# Interface chemistry of a minibinder for a DUF2844 domain-containing protein

The site on this DUF2844 domain-containing protein, from a Gammaproteobacteria bacterium, poses a mixed chemical problem. It combines a largely hydrophobic helical stretch with strands and loops bearing aromatic rings, charges and backbone polar groups. A binder must cover nonpolar surface without leaving buried polar groups unpaired. The structures and binding effects described here are a prediction model's presumably sensible estimates, and none has been measured.

Target sequence: MTPLSSQRVRAFARLLAPIALSVALPSITQAALGGTEASVEVDRVRMKAALKTSQTALYTVHEMQTPSGITVREFVSPAGVVFAVTWQGPFMPDLRQTLGAYFPIFQTAPPTARFGHSHLMVERSDLVVRSGGHLRSFFGLAYVPRLVPAGVAADQLK

Starting binder, with 64 residues and three helices: DEEEDFINFVIFAYSKLFGEPVGEERIKEIKEFYEEYKKEGLTYEDVKEVYDELTKEVERLRNQ

The predicted pose of the binder on its target:
Amino acid sequence: MTPLSSQRVRAFARLLAPIALSVALPSITQAALGGTEASVEVDRVRMKAALKTSQTALYTVHEMQTPSGITVREFVSPAGVVFAVTWQGPFMPDLRQTLGAYFPIFQTAPPTARFGHSHLMVERSDLVVRSGGHLRSFFGLAYVPRLVPAGVAADQLK
Amino acid sequence: DEEEDFINFVIFAYSKLFGEPVGEERIKEIKEFYEEYKKEGLTYEDVKEVYDELTKEVERLRNQ
Repeated sequence: MTPLSSQRVRAFARLLAPIALSVALPSITQAALGGTEASVEVDRVRMKAALKTSQTALYTVHEMQTPSGITVREFVSPAGVVFAVTWQGPFMPDLRQTLGAYFPIFQTAPPTARFGHSHLMVERSDLVVRSGGHLRSFFGLAYVPRLVPAGVAADQLK
Repeated sequence: DEEEDFINFVIFAYSKLFGEPVGEERIKEIKEFYEEYKKEGLTYEDVKEVYDELTKEVERLRNQ
């Protein structure tokens, strides 16, 4: 049956869709993931974040604290490219900004595992996104496998 | 709890489809929709079906 089911589906789609279609066009000129050291400062300004930078032998970490309480970390390889981003906080971050040019790939890619209420994962050869948690305690990781520097276990970044 | 799981799913769906964070005003709208959802007998699979259709629509708009 199914006229009733169609009405319910349409009502739910209206909840999700009407404003977001105008923002579904990606900000292709903006990029955290896949960006450079210079793009980190642009990202900080957009997030209105406090920035703290640290270095390891294998990469640089730029940790950004947003006013809404989200911690976003951008990981820069020796080649000068942001190869991974992590987040943790009470809300999901803006994934258009966090994933940059990779957001359209993420947006249309089918989830690797059954889409559920506690996790969202996309695992492709060109992009991995793993997100989990719940309202007030979200966390996640995104990385581009081909950009990960040698010796780095990207799936263990925090 | 069932309401919390629904809200979480919608938050993840919204993030996947649109990227924008879900703030307090949108959470209130999602809660109001949940009350209607319970009355109408919507299931998790109905929500997933809507997500799949919106994903196709977004892809079509990007290919114009």

Each round edits the current lead, initially the starting design. Residues belong to the binder unless labelled as the target's.

## Helix 1, helix 3 and the loop after helix 1

Round 1 makes E45R, reversing the charge of a helix 3 glutamate that has no persistent contact with the target. Predicted affinity is essentially unchanged, and the edit is not kept. R45 finds no steady partner either, which probably explains the indifference to charge, although R62 now meets target T108.

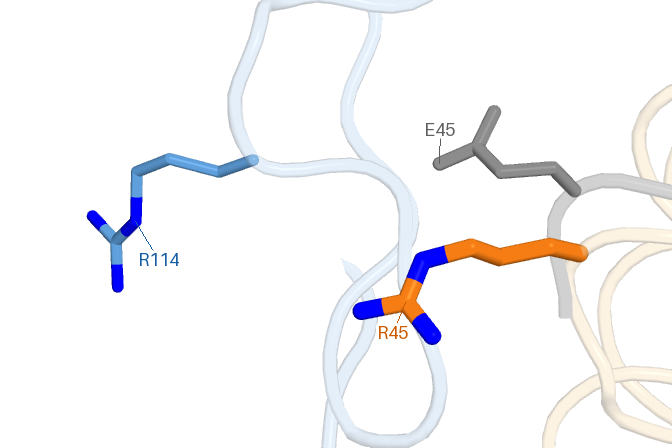
Close-up of E45R with target R114, showing, as in all close-ups, the old side chain in gray, the new one in orange and target residues in blue. These views use one predicted model apiece and draw its polar contacts as dashes; some don't hold up in repeat predictions, and the text doesn't count them.

Round 2 tests F12Q+Y51L. On helix 1, F12 sits in a pocket formed by target M92, F115, H117, S118, H119, L120, S131, G132 and F138, while Y51 on helix 3 rests against target F115. The variant ranks worse and is dropped. Q12 hydrogen bonds to target S131 but reaches only that residue and target L120, and L51 has no steady contact. Lost aromatic packing is the likely cost, though the two edits cannot be separated.

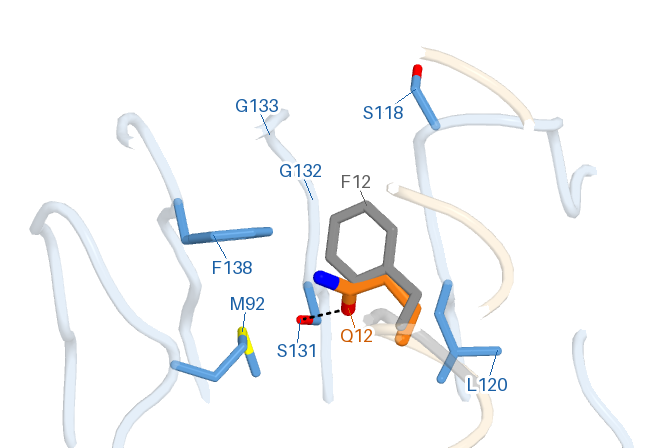
F12Q with target M92, S118, L120, S131 and F138.

In round 3, the edits are N8Q+R62H. N8 on helix 1 hydrogen bonds to the backbone of target H117, G133 and L135, and R62 on helix 3 bonds to target Q107. The design ranks about the same, so the starting design stays. Q8 keeps the bonds to target H117 and L135, while H62 lies against target P104 and T108. New packing may offset the lost hydrogen bonds.

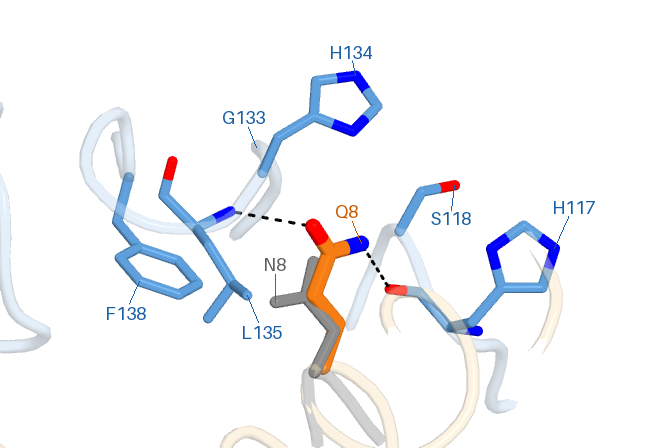
N8Q with target H117, G133, H134 and L135.

Round 4 introduces N8D+P21E, changing the same backbone-binding asparagine and a proline, in the loop after helix 1, that touches target D94. Predicted affinity rises, and this becomes the current lead. D8 retains contact with target H134 and the backbone bond to target L135. E21 hydrogen bonds to target S68 and lies along target I70, P93 and D94. Nearby, V22 forms a backbone-to-backbone bond with target M92, which I11 and S15 also now touch. Closer loop engagement plausibly explains the gain, but neither edit is tested alone.

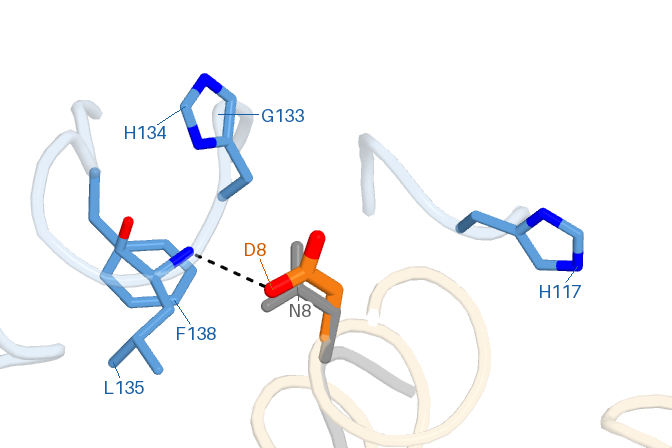
N8D with target H117, G133, H134 and L135.

Round 5 applies G19K+E49L. The backbone of loop residue G19 bonds to that of target L95, and E49 on helix 3 touches target M1. The pair is computed to be strongly unfavorable and is discarded. The variant cannot be placed reliably on the target, so its contacts are unknown. One possibility is that the loop needs glycine's small size or unusual backbone angles, though E49L may contribute.

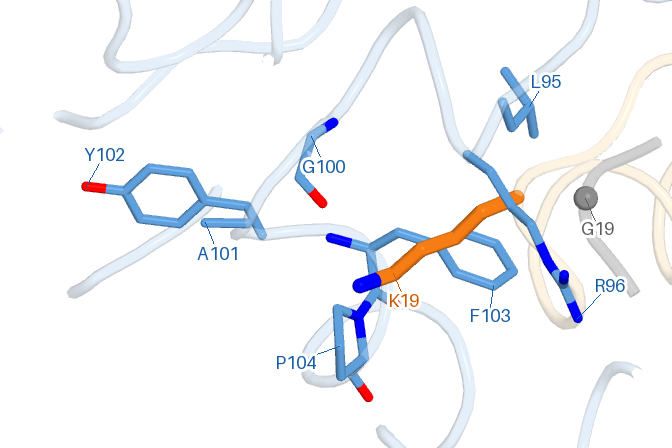
G19K, laid onto the earlier design's pose, with target L95, R96 and F103.

Round 6 combines D8R+D46Y. D8 engages target H134 and L135, whereas D46 on helix 3 has no regular partner. Predicted affinity holds level, and neither edit is retained. The new arginine bonds to target H134 and the backbone of target H117 and G133, and Y46 reaches target L4. Position 8 appears to accept either charge, perhaps because these target loops offer both hydrogen bond donors and acceptors.

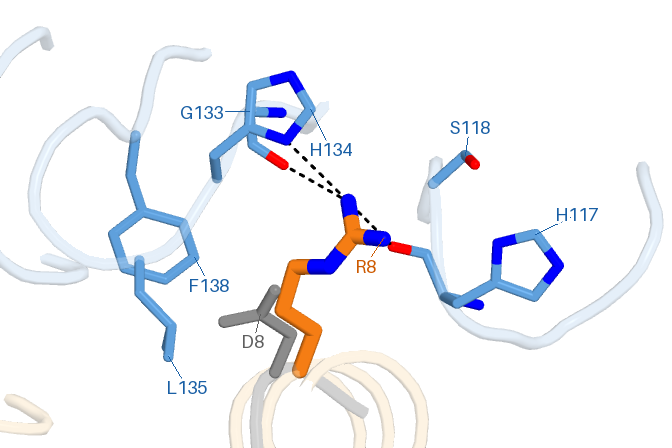
D8R with target H117, G133, H134 and L135.

## Helices 2 and 3 along the target surface

Round 7 makes E49Q, neutralizing the glutamate beside target M1. The ranking hardly moves, and the current lead stands. Q49 has no lasting contact, suggesting that the interaction with target M1 is dispensable. This points toward G19K as the problem in round 5, although glutamine is an imperfect stand-in for leucine.

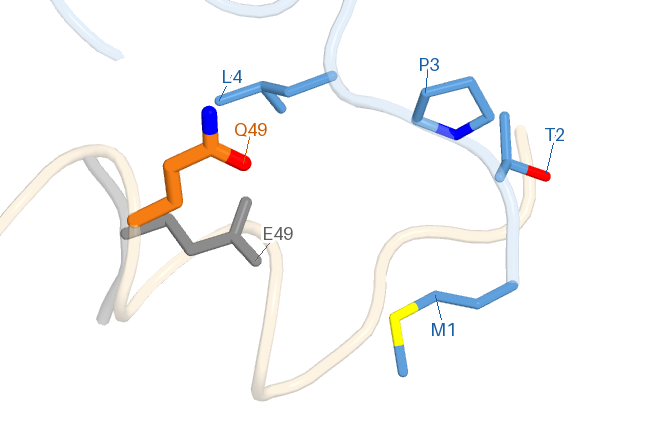
E49Q with target M1, T2, P3 and L4.

Round 8 shrinks two helix 2 aromatics through F33V+Y37V. F33 covers target F12 and L15, and Y37 meets target A11. The pair is computed to be roughly neutral and is not adopted. V33 still reaches target L15, while V37 just grazes target F12. Large rings seem unnecessary along this part of the hydrophobic helix.

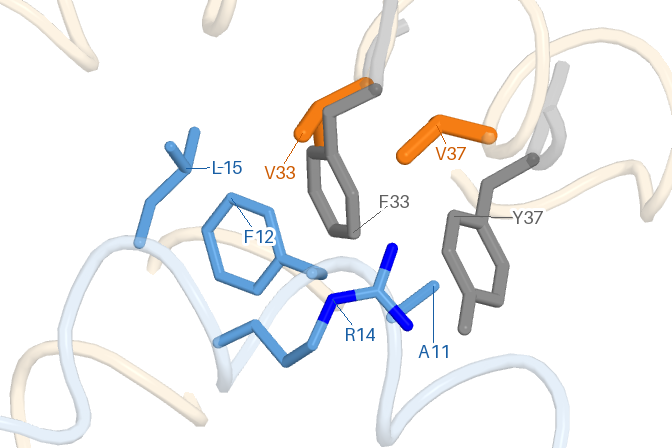
F33V+Y37V with target A11, F12, R14 and L15.

In round 9, V50S puts a hydroxyl on helix 3 where valine contacts target V9 and F12. No clear change in affinity is expected, and valine stays. S50 keeps only the contact with target F12, so the valine's extra nonpolar contact probably contributes little.

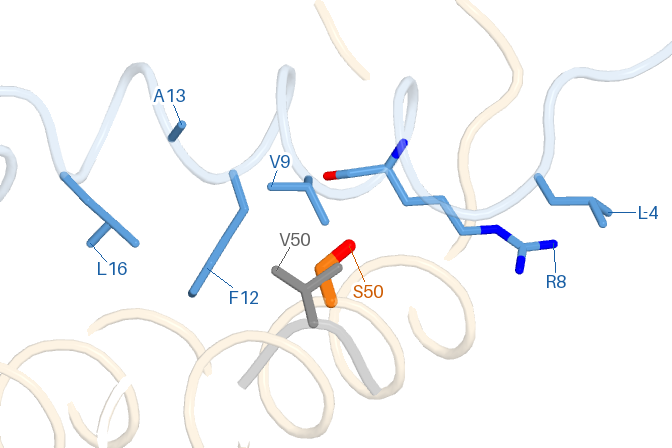
V50S with target V9, F12, A13 and L16.

Round 10 tests E59A at a helix 3 glutamate that only brushes target T108. The variant ranks alongside the current lead without replacing it. A59 settles against target T108, while D5, F9 and F12 lose contact with target H117. The carboxylate apparently adds little here.

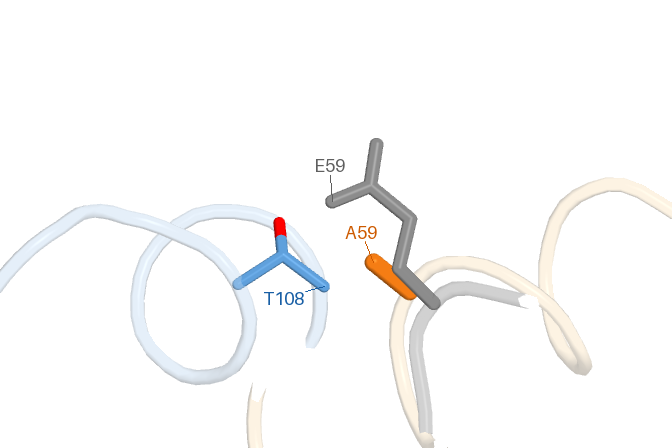
E59A with target T108.

## The pocket and the ends of helix 3

Round 11 makes F12N+Y44L. F12 fills the pocket that includes target M92, L120 and F138, and Y44 on helix 3 leans on target H117. Predicted affinity falls sharply, and both edits are rejected. N12 touches only target L120, and L44 has no steady partner. As in round 2, a smaller polar amide gives up most of the ring's contacts. Both results suggest that the pocket prefers a large hydrophobic group, although each includes the loss of a tyrosine.

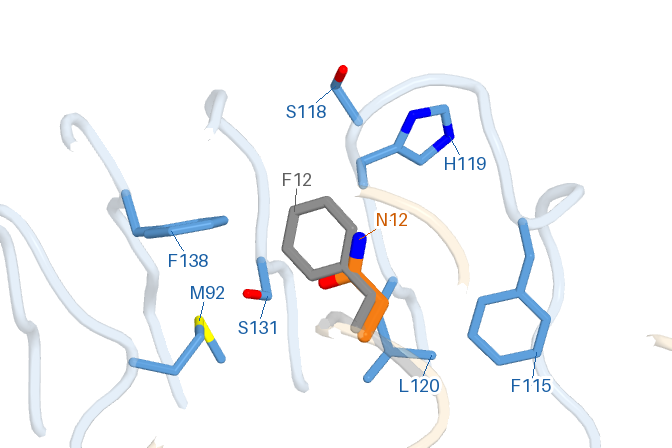
F12N with target M92, S118, L120, S131 and F138.

Round 12 uses R62A to shorten the arginine that, in the current lead, lies against target P104. The computed effect is negligible, and arginine remains. A62 makes no persistent contact. Since histidine is also tolerated, this position near the binder's end seems to carry little of the interface.

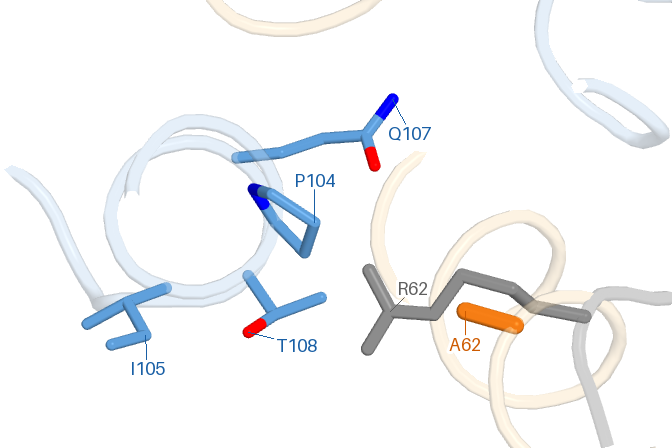
R62A with target P104, Q107 and T108.

## The end of helix 1 and its adjoining loop

Round 13 introduces E20R+D46S. Loop residue E20 skims target I19, S22, P93 and D94, while D46 has no stable contact. The design ranks about level and is set aside. R20 lies against target R96, bringing like charges together, and the binder shifts. Y14 gains a bond to the backbone of target L16, and E53 and E57 reach target V9 and R14, respectively. These additions may compensate for the repulsion.

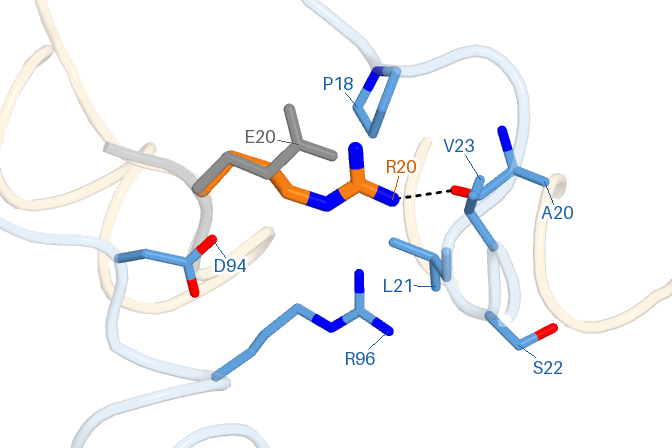
E20R with target S22, D94 and R96.

Round 14 pairs F18M+D52E. F18, at the end of helix 1, contacts target L16 and V23, and D52 on helix 3 has no consistent partner. The pair is expected to enhance affinity and is carried into the current lead. M18 extends across target L16, P18, I19 and S22, while E52 remains unengaged. G19 adds a backbone bond to target R96, I30 meets target L15, and E36 forms a salt bridge with target R14. Flexible methionine may follow this helical surface better than a rigid ring, though an indirect effect of D52E cannot be excluded.

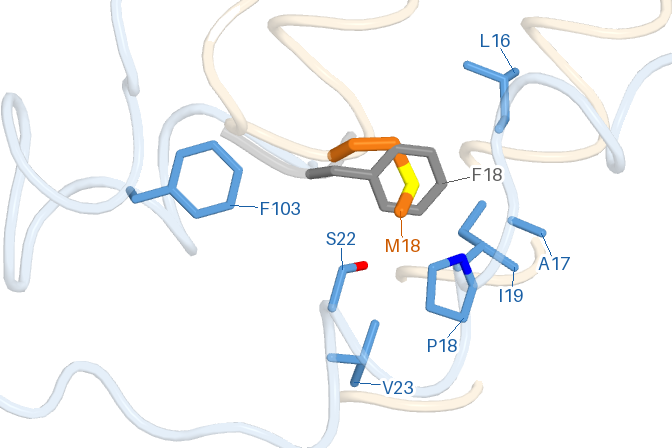
F18M with target L16, P18, I19, S22 and V23.

Round 15 removes two negative charges with D5S+E20I. D5 on helix 1 touches target H117, and E20 has only glancing contact with target P93 and D94. Predicted affinity stays about where it was, and the edits are not kept. S5 and I20 reproduce those contacts, suggesting that neither position depends on its charge.

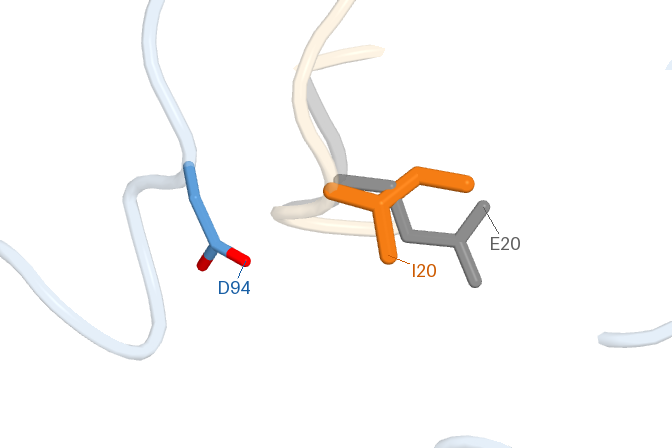
E20I with target D94.

Round 16 tests E21S+L54F. E21 bonds to target S68 and contacts target I70, P93 and D94, while L54 on helix 3 sits against target F12 and L16. The variant ranks far lower and is dropped. S21 exchanges the glutamate's contacts for a bond to the backbone of target M92, and F54 meets target L16 and A17. G19 also loses its bond to target R96. Serine may be too short to secure the loop, the larger ring may disturb the fit of helix 3, or both.

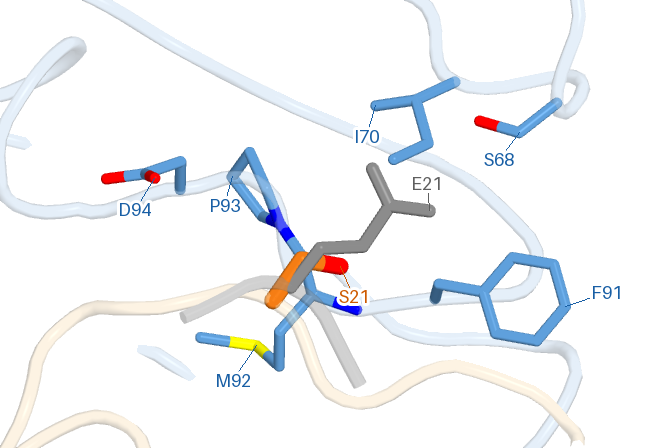
E21S with target S68, I70, M92, P93 and D94.

In round 17, D5E+M18R changes the aspartate beside target H117 and the methionine spanning target L16, P18, I19 and S22. The result is computed to be about neutral, leaving the current lead in place. E5 has no steady contact. R18 still touches target L16 and P18 and bonds to the backbone of target L15. Its long, flexible chain may partly substitute for methionine, with the hydrogen bond making up the difference.

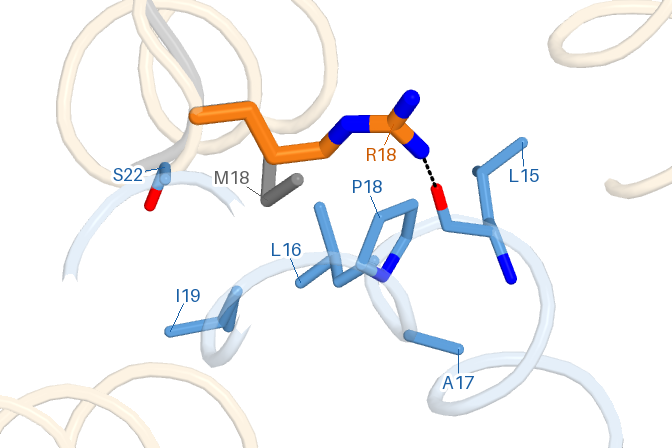
M18R with target L15, L16, P18, I19 and S22.

Round 18 makes K16H on helix 1. The lysine bonds to the backbone of target F106, Q107 and A109 and rests against target F106 and L120. This single edit ranks higher and is kept. H16 preserves all those interactions and adds packing against target Q107. Elsewhere, F6 gains contact with target F115 as F12 and Y51 lose it, and F9 reaches target A113 and R114. The ring probably supplies similar hydrogen bonding from a more rigid, closer-fitting side chain.

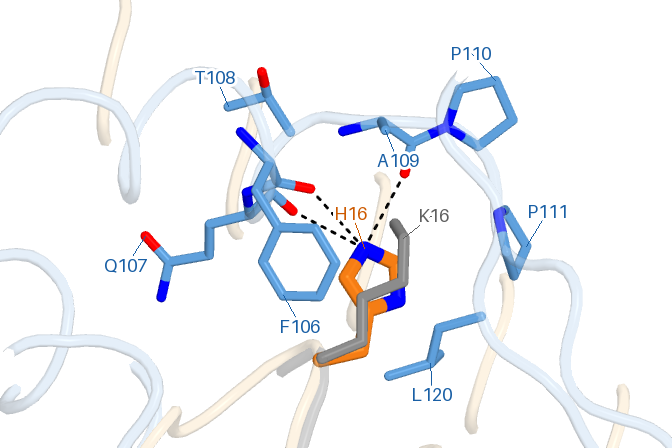
K16H with target F106, Q107, A109 and L120.

## The assembled interface

The best design carries N8D+K16H+F18M+P21E+D52E. It ranks far better than the start, and its interface is predicted with confidence.

Final sequence: DEEEDFIDFVIFAYSHLMGEEVGEERIKEIKEFYEEYKKEGLTYEDVKEVYEELTKEVERLRNQ

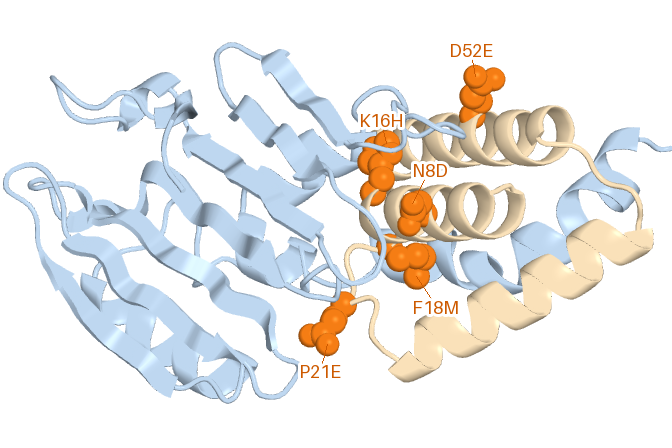
The whole final complex, with the target in pale blue, the binder in pale orange and side chains that differ from the start as orange spheres.

The predictions favor an interface built around helix 1 and the following loop. They favor an aromatic F12 in the pocket lined by target M92, L120 and F138, and histidine at position 16 against the backbone of target F106, Q107 and A109. K16H is the only gain isolated by a single edit. Paired edits support a flexible methionine at 18, glycine at 19 for backbone pairing with target L95 and R96, and a glutamate at 21 long enough to reach target S68.

Position 8 accepts varied hydrogen-bonding side chains, and the substitutions tried at 5, 20, 33, 37, 45, 46, 50, 59 and 62 leave predicted affinity about level. The predictions argue against small polar amides at 12, lysine at 19 and serine at 21. Their accompanying edits, Y51L, Y44L, E49L and L54F, may share the blame and are also best avoided.